# Fitting an antibody to the loops of a bacterial cupin

How do you hold a surface made mostly of loops, where charged side chains sit right beside greasy ones? Our target, a bacterial cupin, mixes lysine, arginine and glutamine with leucine, valine and proline. A binder must cover the nonpolar atoms without stranding the polar ones away from water.

The binder here is an antibody Fv, with residues numbered sequentially along each chain. Every structure below, and every gain, loss or tie, is a computational estimate rather than a measurement.

Target: MKKLLVAACLVATFSGQALASEEPSLSDKLAPKVEQLAKSTLSWEGSELPAYGEGTPEITVLKITIPAKAQLPLHEHPAINAGVLTKGQLTVITQDKVAGKKELKMKAGDSLIEVVNTCHYGRNEGDEPAEIIVFYAGTKDQVVTTPSKRCV

Starting design: VH: QVHLVQSGAEVKKPGASVKVSCKASGYTITNDYVHWVRQAPGQRLEWMGWIWAYKGETRYSQKFQDRVTITRDTSASTAYMELSSLRSEDTAVYYCALEKVEYFLGPEIIWGQGTMVTVSS VL: DIVMTQSPDSLAVSLGERATINCKSSQNLKYEDYPNNFLAWYQQKPGQPPKLLFYWASTPASGVPDRFSGSGSGTDFTLTISSLQAEDVAVYYCHQDYSEEWTFGGGTKVEIK

Structure prediction before any mutation:
């Protein structure tokens, strides 16, 4: 078994001066814009997230590039994790003895509050590479991925 | 590149025990499985068990479960296999195999060079 | 327990000719809708550890020559060497990683005729 989840690119982008066609105020054009992409105590498939772990926090950030038509191995994560698909498309599929099978289809710009302690894998059914950036909120020395032996 | 280096050949008498080490060079075994597989002369590969390095959880072949103990020392990046109550039939080459489980590729299995254990009077 | 049965036990093939090795598992190595089969092929030369040739039945490991191919699904699998070379003389094993316990086939010894 290999591993692990899903990865891609983070860029802080400022679209400083693209002007809208109608006259919104100058303050509107210069103001920061906030868009909430996700907020939940549940994973995307509806299961409760676990409590945060105790001990020294350790954040792992991965960029995962998934070639066209490729599939990731079956795995699970013990740490709370969330991600953003920055390029392409990706299908995330649970295949777990308790949670069963559910699918989530993602396109670029979509966010993901991923399953925890639930077996799953990703598949790129598209013709272009997919990129996803995933943030794992764990504790020091906690692994972020548990292999397929525990899933089958 | 990850390399597994096993301890040297051993000659043992029946009834003794043997402990073979398997050290990962250039890699810290943390979330991986270390398998032990033996091969008697001219015989098939025979799986003995594994240890999951992260939690120290083990699984043993039913054939060996009464005599085999697999352990690890993560600070030394080393796994160990101990086989007790040796018999002449235990004469074999003993391999460790590292099943790497990190990051998004298919299974990656790295084998040690093997350790010859000879059990004779 | 998953039993892996290989055939033939040995195979003598002329240089440049095709060698075909079959492996049958006692149960399905495909886990429900998960697309990959938990089947691998290993090559072992005398005095050497096994070397992974294929995983997921048909996915080649790094550095495996194009003359090797793996195929099959479920319970029936095949390793093919399309044009046998001298360096391909070895024992070949199929291997299941479906259950928590590994099981190897009995091996197929490939020799030059």
């Amino acid at each position: 078994m290999k591993k692990l989840l899903v990865a891609a690119c983070l860029v802080a982008t400022f679209s400083g001066q693209a002007l809208a066609s109608e006259e919104p105020s100058l303050s509107d054009k210069l103001a920061p814009k906030v868009e909430q992409l996700a907020k939940s105590t549940l994973s995307w498939e509806g299961s409760e997230l676990p409590a945060y772990g105790e001990g020294t926090p350790e954040i792992t950030v991965l960029k995962i590039t998934i070639p066209a038509k490729a599939q990731l191995p079956l795995h699970e994560h013990p740490a709370i994790n969330a991600g953003v698909l920055t390029k392409g498309q990706l299908t995330v599929i649970t295949q777990d003895k308790v949670a069963g099978k559910k699918e989530l289809k993602m396109k670029a710009g979509d966010s993901l509050i991923e399953v925890v302690n639930t077996c799953h894998y990703g598949r790129n059914e598209g013709d272009e590479p997919a990129e996803i950036i995933v943030f794992y909120a764990g504790t020091k020395d906690q692994v972020v991925t548990t292999p397929s032996k525990r899933c089958v | 590149q990850v390399h597994l280096v096993q301890s040297g050949a051993e000659v043992k008498k029946p009834g003794a025990s043997v402990k073979v080490s398997c050290k990962a060079s250039g890699y810290t075994i943390t979330n991986d499985y270390v398998h032990w597989v033996r091969q008697a002369p001219g015989q098939r590969l025979e799986w003995m068990g594994w240890i999951w390095a992260y939690k120290g959880e083990t699984r043993y072949s039913q054939k060996f479960q009464d005599r085999v103990t697999i352990t690890r020392d993560t600070s030394a990046s080393t796994a160990y296999m101990e086989l007790s109550s040796l018999r002449s039939e235990d004469t074999a080459v003993y391999y460790c195999a590292l099943e790497k489980v990190e990051y998004f590729l298919g299974p990656e299995i790295i084998w040690g060079q093997g350790t010859m254990v000879t059990v004779s009077s | 327990d998953i039993v892996m049965t290989q055939s033939p036990d040995s195979l003598a093939v002329s240089l440049g000719e095709r060698a075909t090795i079959n492996c049958k598992s006692s149960q399905n190595l495909k886990y429900e809708d998960y697309p990959n089969n938990f089947l691998a092929w290993y090559q072992q030369k005398p005095g050497q550890p096994p070397k992974l040739l294929f995983y997921w039945a048909s996915t080649p490991a790094s550095g495996v020559p194009d003359r090797f191919s793996g195929s099959g699904s479920g319970t029936d699998f095949t390793l093919t060497i399309s044009s046998l070379q001298a360096e391909d003389v070895a024992v070949y094993y199929c291997h299941q990683d479906y259950s928590e316990e590994w099981t190897f086939g009995g091996g197929t010894k490939v020799e030059i005729k």

Each candidate is built on the best design so far and compared with it.

## Around target K149

Light-chain E100 only grazes target K149. Suppose E100->D were present: would the antibody become a poorer binder?

Result: No, it is predicted to bind about as well. The shorter acid makes no stable contact, but there was probably little to lose. The starting design stays.

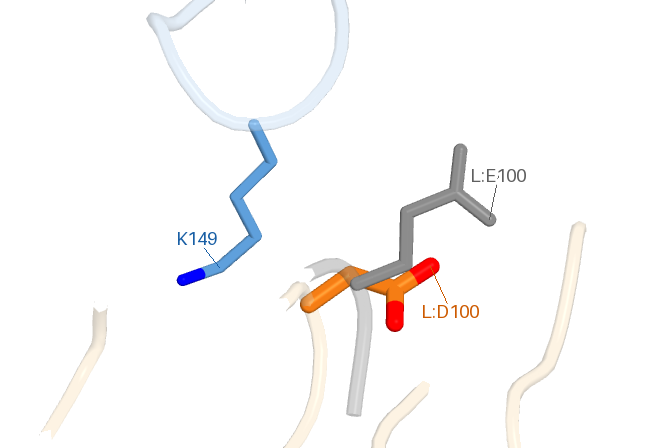
Light-chain E100->D near target K149, with the old side chain gray, the new one orange and target residues blue. In every panel, a dashed line is a polar contact in that particular model; the discussion ignores those that don't recur across predictions.

Heavy-chain Y33 rests against target P147 and K149, while light-chain D97 forms a salt bridge with K149. Would heavy-chain Y33->R / light-chain D97->P hurt the antibody's grip?

Result: Yes, predicted binding weakens, and the pair is dropped. R33 lies against K149 alone, and P97 cannot form the bridge. Heavy-chain W50 also loses K149, and heavy-chain E57 its salt bridge to target R150. Removing an acid and adding a base beside a lysine plausibly both cost something.

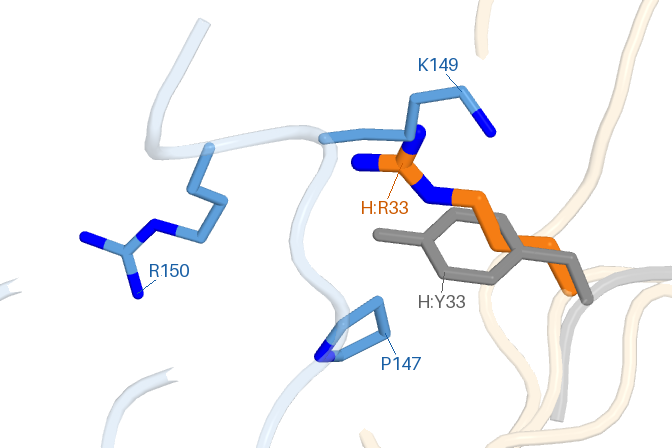
Heavy-chain Y33->R with target P147, K149 and R150.

## The aromatics near target L72 and L74

Heavy-chain F104 nestles against target I64 and L72. Is binding worse or better with F104->Y?

Result: Neither, by prediction, so F104 stays. Tyrosine keeps both contacts, and neighboring heavy-chain Y103 picks up target H75. The ring seems to do the work, with the hydroxyl merely tolerated.

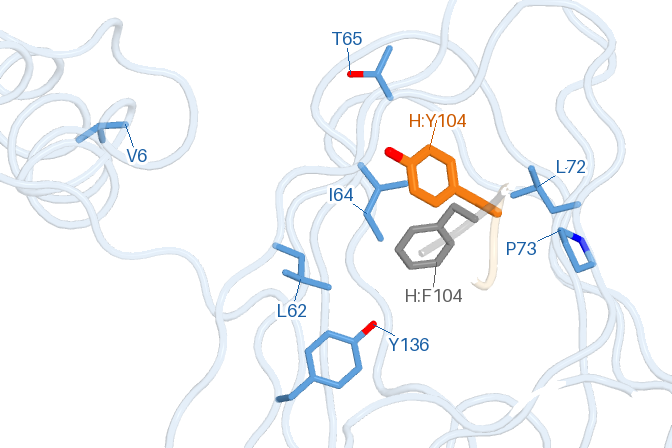
Heavy-chain F104->Y among target L62, I64, L72, P73 and Y136.

Light-chain Y34 lies against target L74 and Y121, hydrogen-bonds to the L74 backbone, and uses its own backbone to bond to target Q95. Suppose Y34->G were present: would binding be poorer?

Result: Yes, far poorer in the prediction, and Y34 is retained. The antibody no longer settles into a trustworthy pose. Glycine removes the ring and hydroxyl and may loosen the loop, which suggests this tyrosine is an anchor.

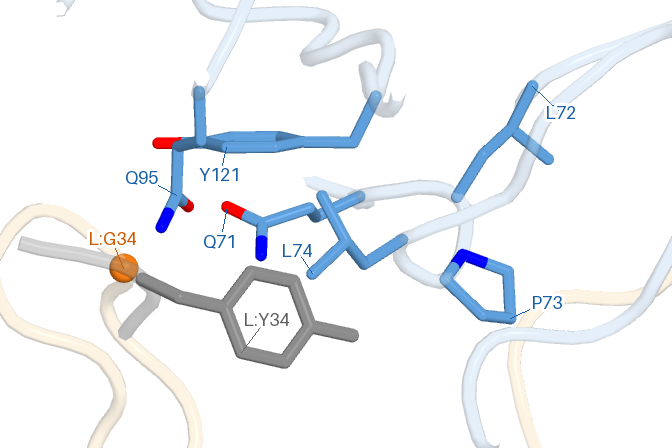
Light-chain Y34->G with target L72, P73, L74, Q95 and Y121.

## The CDR3 loops and their neighbors

Heavy-chain Y33 touches target P147 and K149, heavy-chain V101 touches P147, and light-chain W102 brushes K149. Would heavy-chain Y33->E / heavy-chain V101->E / light-chain W102->Q hurt the grip?

Result: No, predicted binding holds steady, and the starting design remains. E33 forms a salt bridge with K149, E101 still meets P147, and Q102 stays marginal. Heavy-chain F104 gains target P73, H77 and T145, while heavy-chain W50 loses K149. The new charge pair may offset lost aromatic packing.

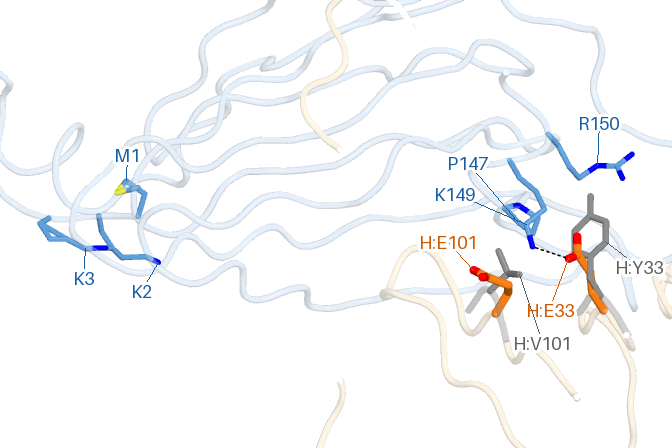
Heavy-chain Y33->E / V101->E with target P147, K149 and R150.

Heavy-chain H35 and light-chain E100 both skim target K149, and heavy-chain Y103 leans on target L62. Is binding worse or better with heavy-chain H35->F / heavy-chain Y103->L / light-chain E100->Y?

Result: Worse, as modelled, so none is kept. F35 finds no stable partner, L103 shifts to target H75 and T145, and Y100 makes only glancing contacts. Light-chain W102 moves onto K149. Trading polar residues for rings near this lysine may be unfavorable, but no single substitution can be blamed.

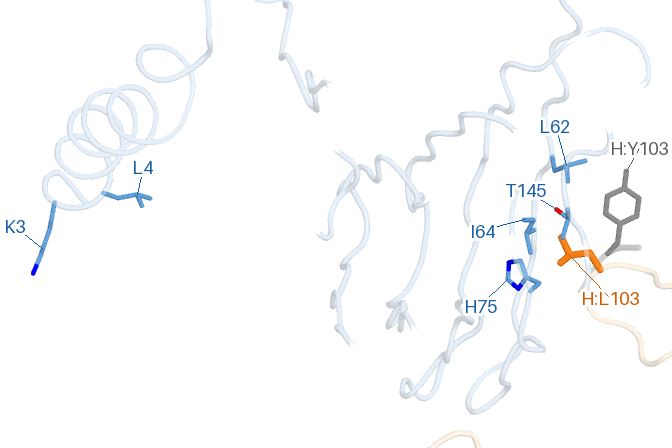
Heavy-chain Y103->L with target L62, I64, H75 and T145.

Suppose heavy-chain Y103->G alone were present, removing the ring that meets target L62. Would the antibody bind more poorly?

Result: No, it is expected to do about as well, and the starting design stays. Glycine makes no lasting contact, so the L62 interaction appears dispensable. A residue can touch the target without contributing much.

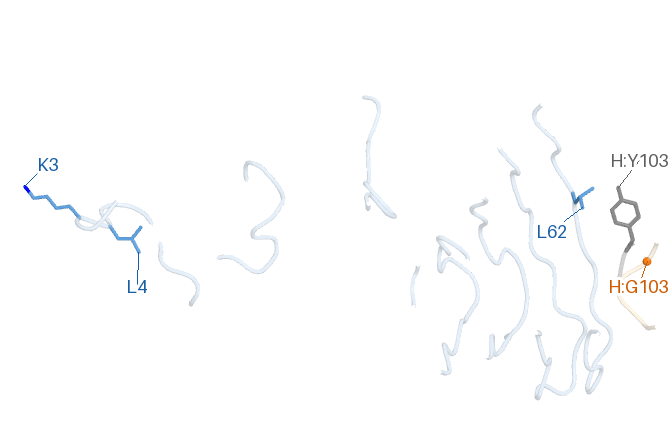
Heavy-chain Y103->G near target L62.

## Along the target's C-terminal stretch

Light-chain Y98 sits against V152, the target's terminal residue. Would Y98->W hurt the grip?

Result: Yes, computed binding weakens, so tyrosine stays. Tryptophan still touches V152, and the contacts do not explain the loss.

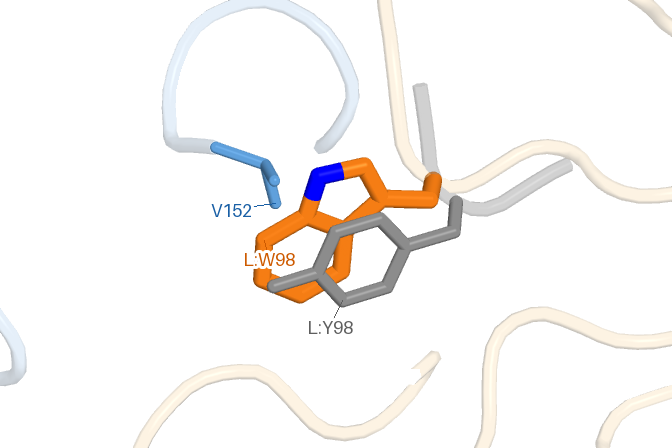
Light-chain Y98->W beside target V152.

Heavy-chain T30 has no stable target contact, heavy-chain Y33 covers target P147 and K149, and light-chain F38 meets target V152. Is binding worse or better with heavy-chain T30->R / heavy-chain Y33->F / light-chain F38->Y?

Result: Better, by prediction, and this becomes the best design so far. R30 hydrogen-bonds to the backbone of target D141 and Q142. F33 and Y38 keep their predecessors' contacts, though light-chain Y34 loses its bond to the target L74 backbone. Arginine's long reach to exposed backbone is an appealing explanation, but the substitutions were not tested separately.

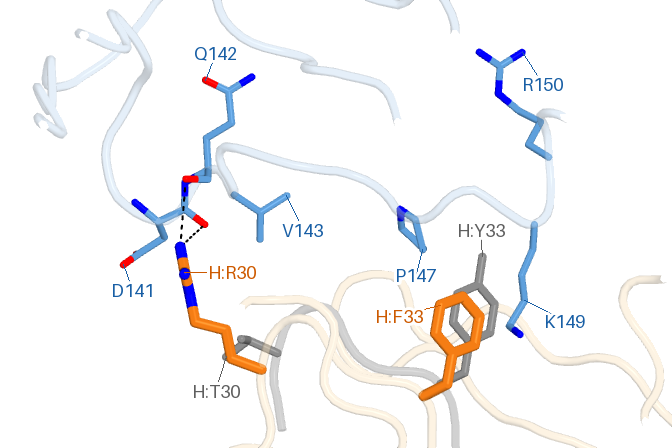
Heavy-chain Y33->F / T30->R with target D141, Q142, V143, P147 and K149.

In this new design, heavy-chain W52 lies against target T146 and P147, and heavy-chain V101 also touches P147. Suppose W52->Y / V101->W were present: would binding be poorer?

Result: No, it is predicted to improve, and both are carried forward. Y52 only brushes target V143 and T146, while W101 rests on P147. Heavy-chain F33 loses that proline, and light-chain Y34 regains its L74 bond. Tryptophan offers proline a broad face to stack on, which may help, though the credit belongs to the pair.

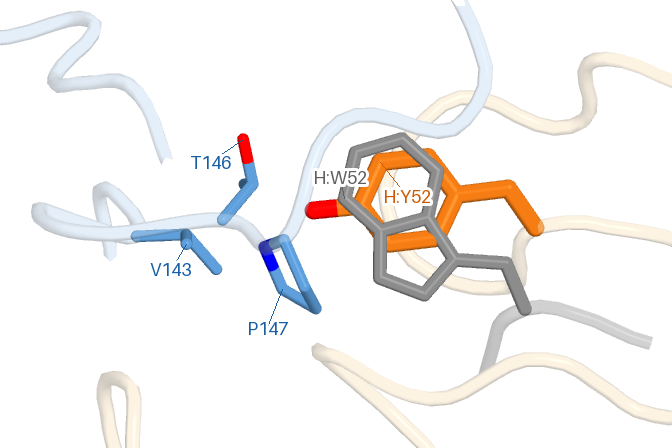
Heavy-chain W52->Y with target V143, T146 and P147.

## Where CDR1 and CDR3 meet the target

Heavy-chain Y103 now touches target L62, V144 and T145, and light-chain Y38 touches target V152. Would heavy-chain Y103->I / light-chain Y38->N hurt the grip?

Result: Yes, predicted binding falls sharply, and neither is kept. I103 lands on target H75 and T145, which heavy-chain F104 gives up. N38 has no stable contact, and light-chain E32 loses its hydrogen bond to target Q95, despite some new packing elsewhere. Since glycine was tolerated at 103 earlier, the likelier causes are the missing ring at 38 or isoleucine displacing F104.

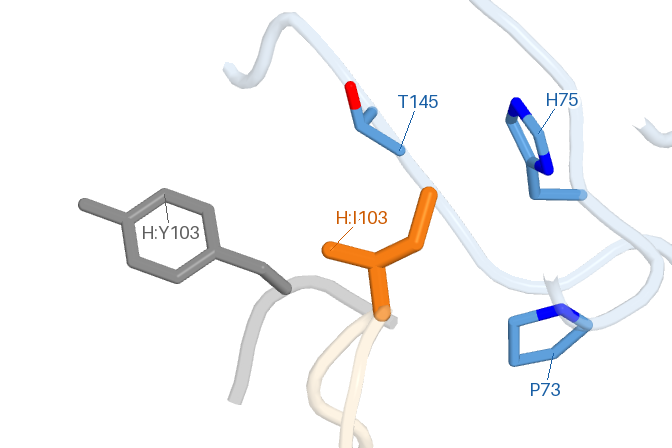
Heavy-chain Y103->I with target P73, H75 and T145, the old binder laid onto the new pose.

Heavy-chain F33 presses on target K149, and light-chain P35 on target Q71. Is binding worse or better with heavy-chain F33->S / light-chain P35->T?

Result: Much worse in the prediction, so both are discarded. T35 hydrogen-bonds to Q71, but S33 loses steady contact with the target. One new bond probably cannot repay the lost ring and the proline's stiffening of the loop next to light-chain Y34.

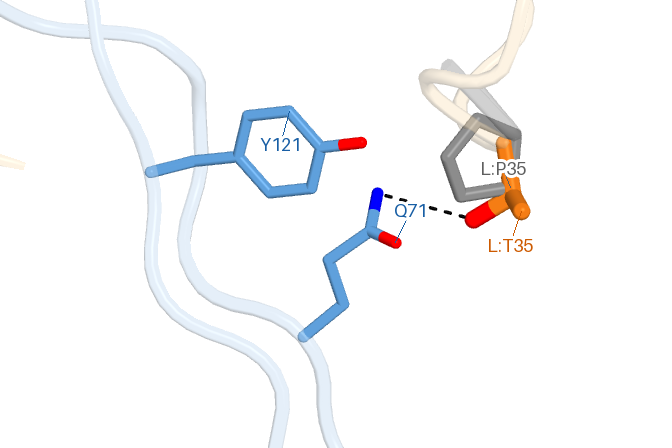
Light-chain P35->T with target Q71 and Y121.

Suppose those same residues, facing target K149 and Q71, became heavy-chain F33->L / light-chain P35->F. Would the antibody be a poorer binder?

Result: Yes, predicted binding is weaker, and this pair is also left behind. L33 still meets K149, F35 touches Q71 and target R123, and heavy-chain Y52 gains target P147. Added contacts do not account for a loss; ring shape at 33 or rigidity at 35 may matter more.

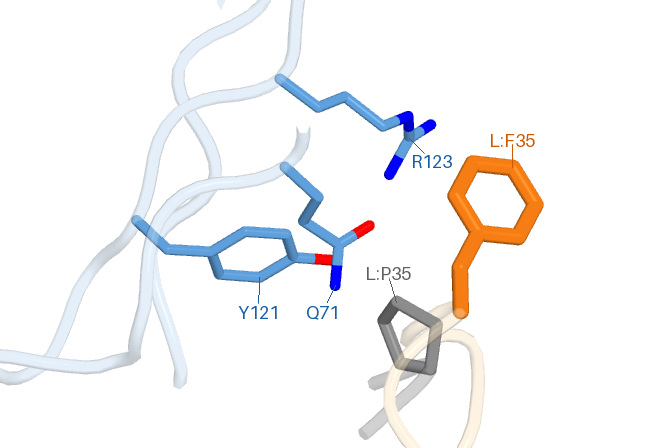
Light-chain P35->F with target Q71, Y121 and R123.

Heavy-chain G106, in CDR3, makes no stable contact with the target. Would G106->F hurt the grip?

Result: No, it is predicted to improve it, and the substitution is kept. F106 makes no stable target contact either, so the effect is probably indirect, perhaps through loop shape. Heavy-chain F33 moves from target K149 to P147, and heavy-chain W50 loses K149. Light-chain Y31 trades target V152 for R150, and light-chain Y34 gains a bond to the target L72 backbone.

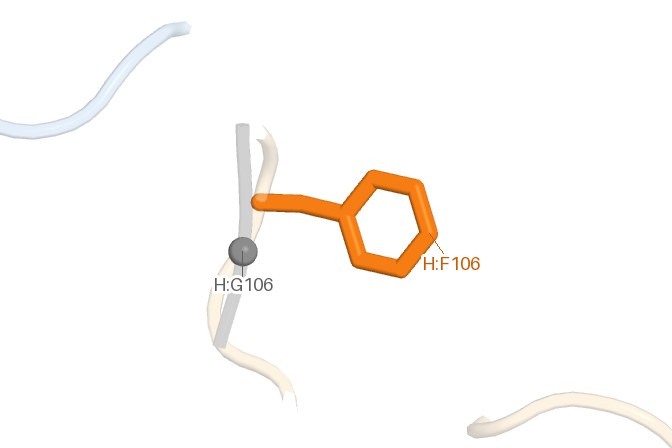
Heavy-chain G106->F, with the old binder laid onto the new pose and no target residue close enough to draw.

## What this target wants

The best design overall carries heavy-chain T30->R / Y33->F / W52->Y / V101->W / G106->F and light-chain F38->Y. It is predicted to bind far better than the starting design, with a confidently modelled interface.

Final design: VH: QVHLVQSGAEVKKPGASVKVSCKASGYTIRNDFVHWVRQAPGQRLEWMGWIYAYKGETRYSQKFQDRVTITRDTSASTAYMELSSLRSEDTAVYYCALEKWEYFLFPEIIWGQGTMVTVSS VL: DIVMTQSPDSLAVSLGERATINCKSSQNLKYEDYPNNYLAWYQQKPGQPPKLLFYWASTPASGVPDRFSGSGSGTDFTLTISSLQAEDVAVYYCHQDYSEEWTFGGGTKVEIK

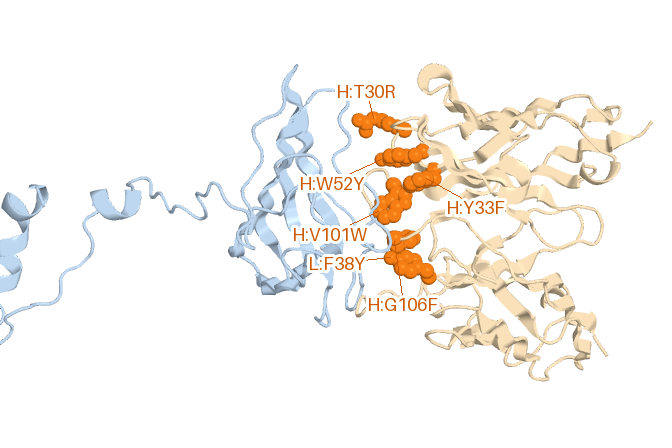
The final complex, with the target pale blue, the binder pale orange and side chains that differ from the start as orange spheres.

The predictions favor a tyrosine at light-chain 34, covering target L74 and Y121 and bonding to nearby backbone, with proline beside it at 35. They favor acids facing the target's lysines: heavy-chain E99 and light-chain D97 at K149, and light-chain D33 at K101.

The best model also puts rings at heavy-chain 33 and 101 against target P147, at heavy-chain 104 against I64, and at light-chain 38 against K149. Heavy-chain R30 reaches the backbone of target D141 and Q142. The substitutions at 30, 33, 38 and 101 arrived in groups, so their individual worth is uncertain. Phenylalanine at heavy-chain 106 helps in the predictions when introduced alone, apparently from behind the contact surface.

The predictions argue against stripping light-chain Y34 or enlarging light-chain Y98 to tryptophan. They also disfavor combinations that add positive charge and remove an acid near target K149, replace light-chain P35, shrink light-chain 38, or put a branched aliphatic side chain at heavy-chain 103.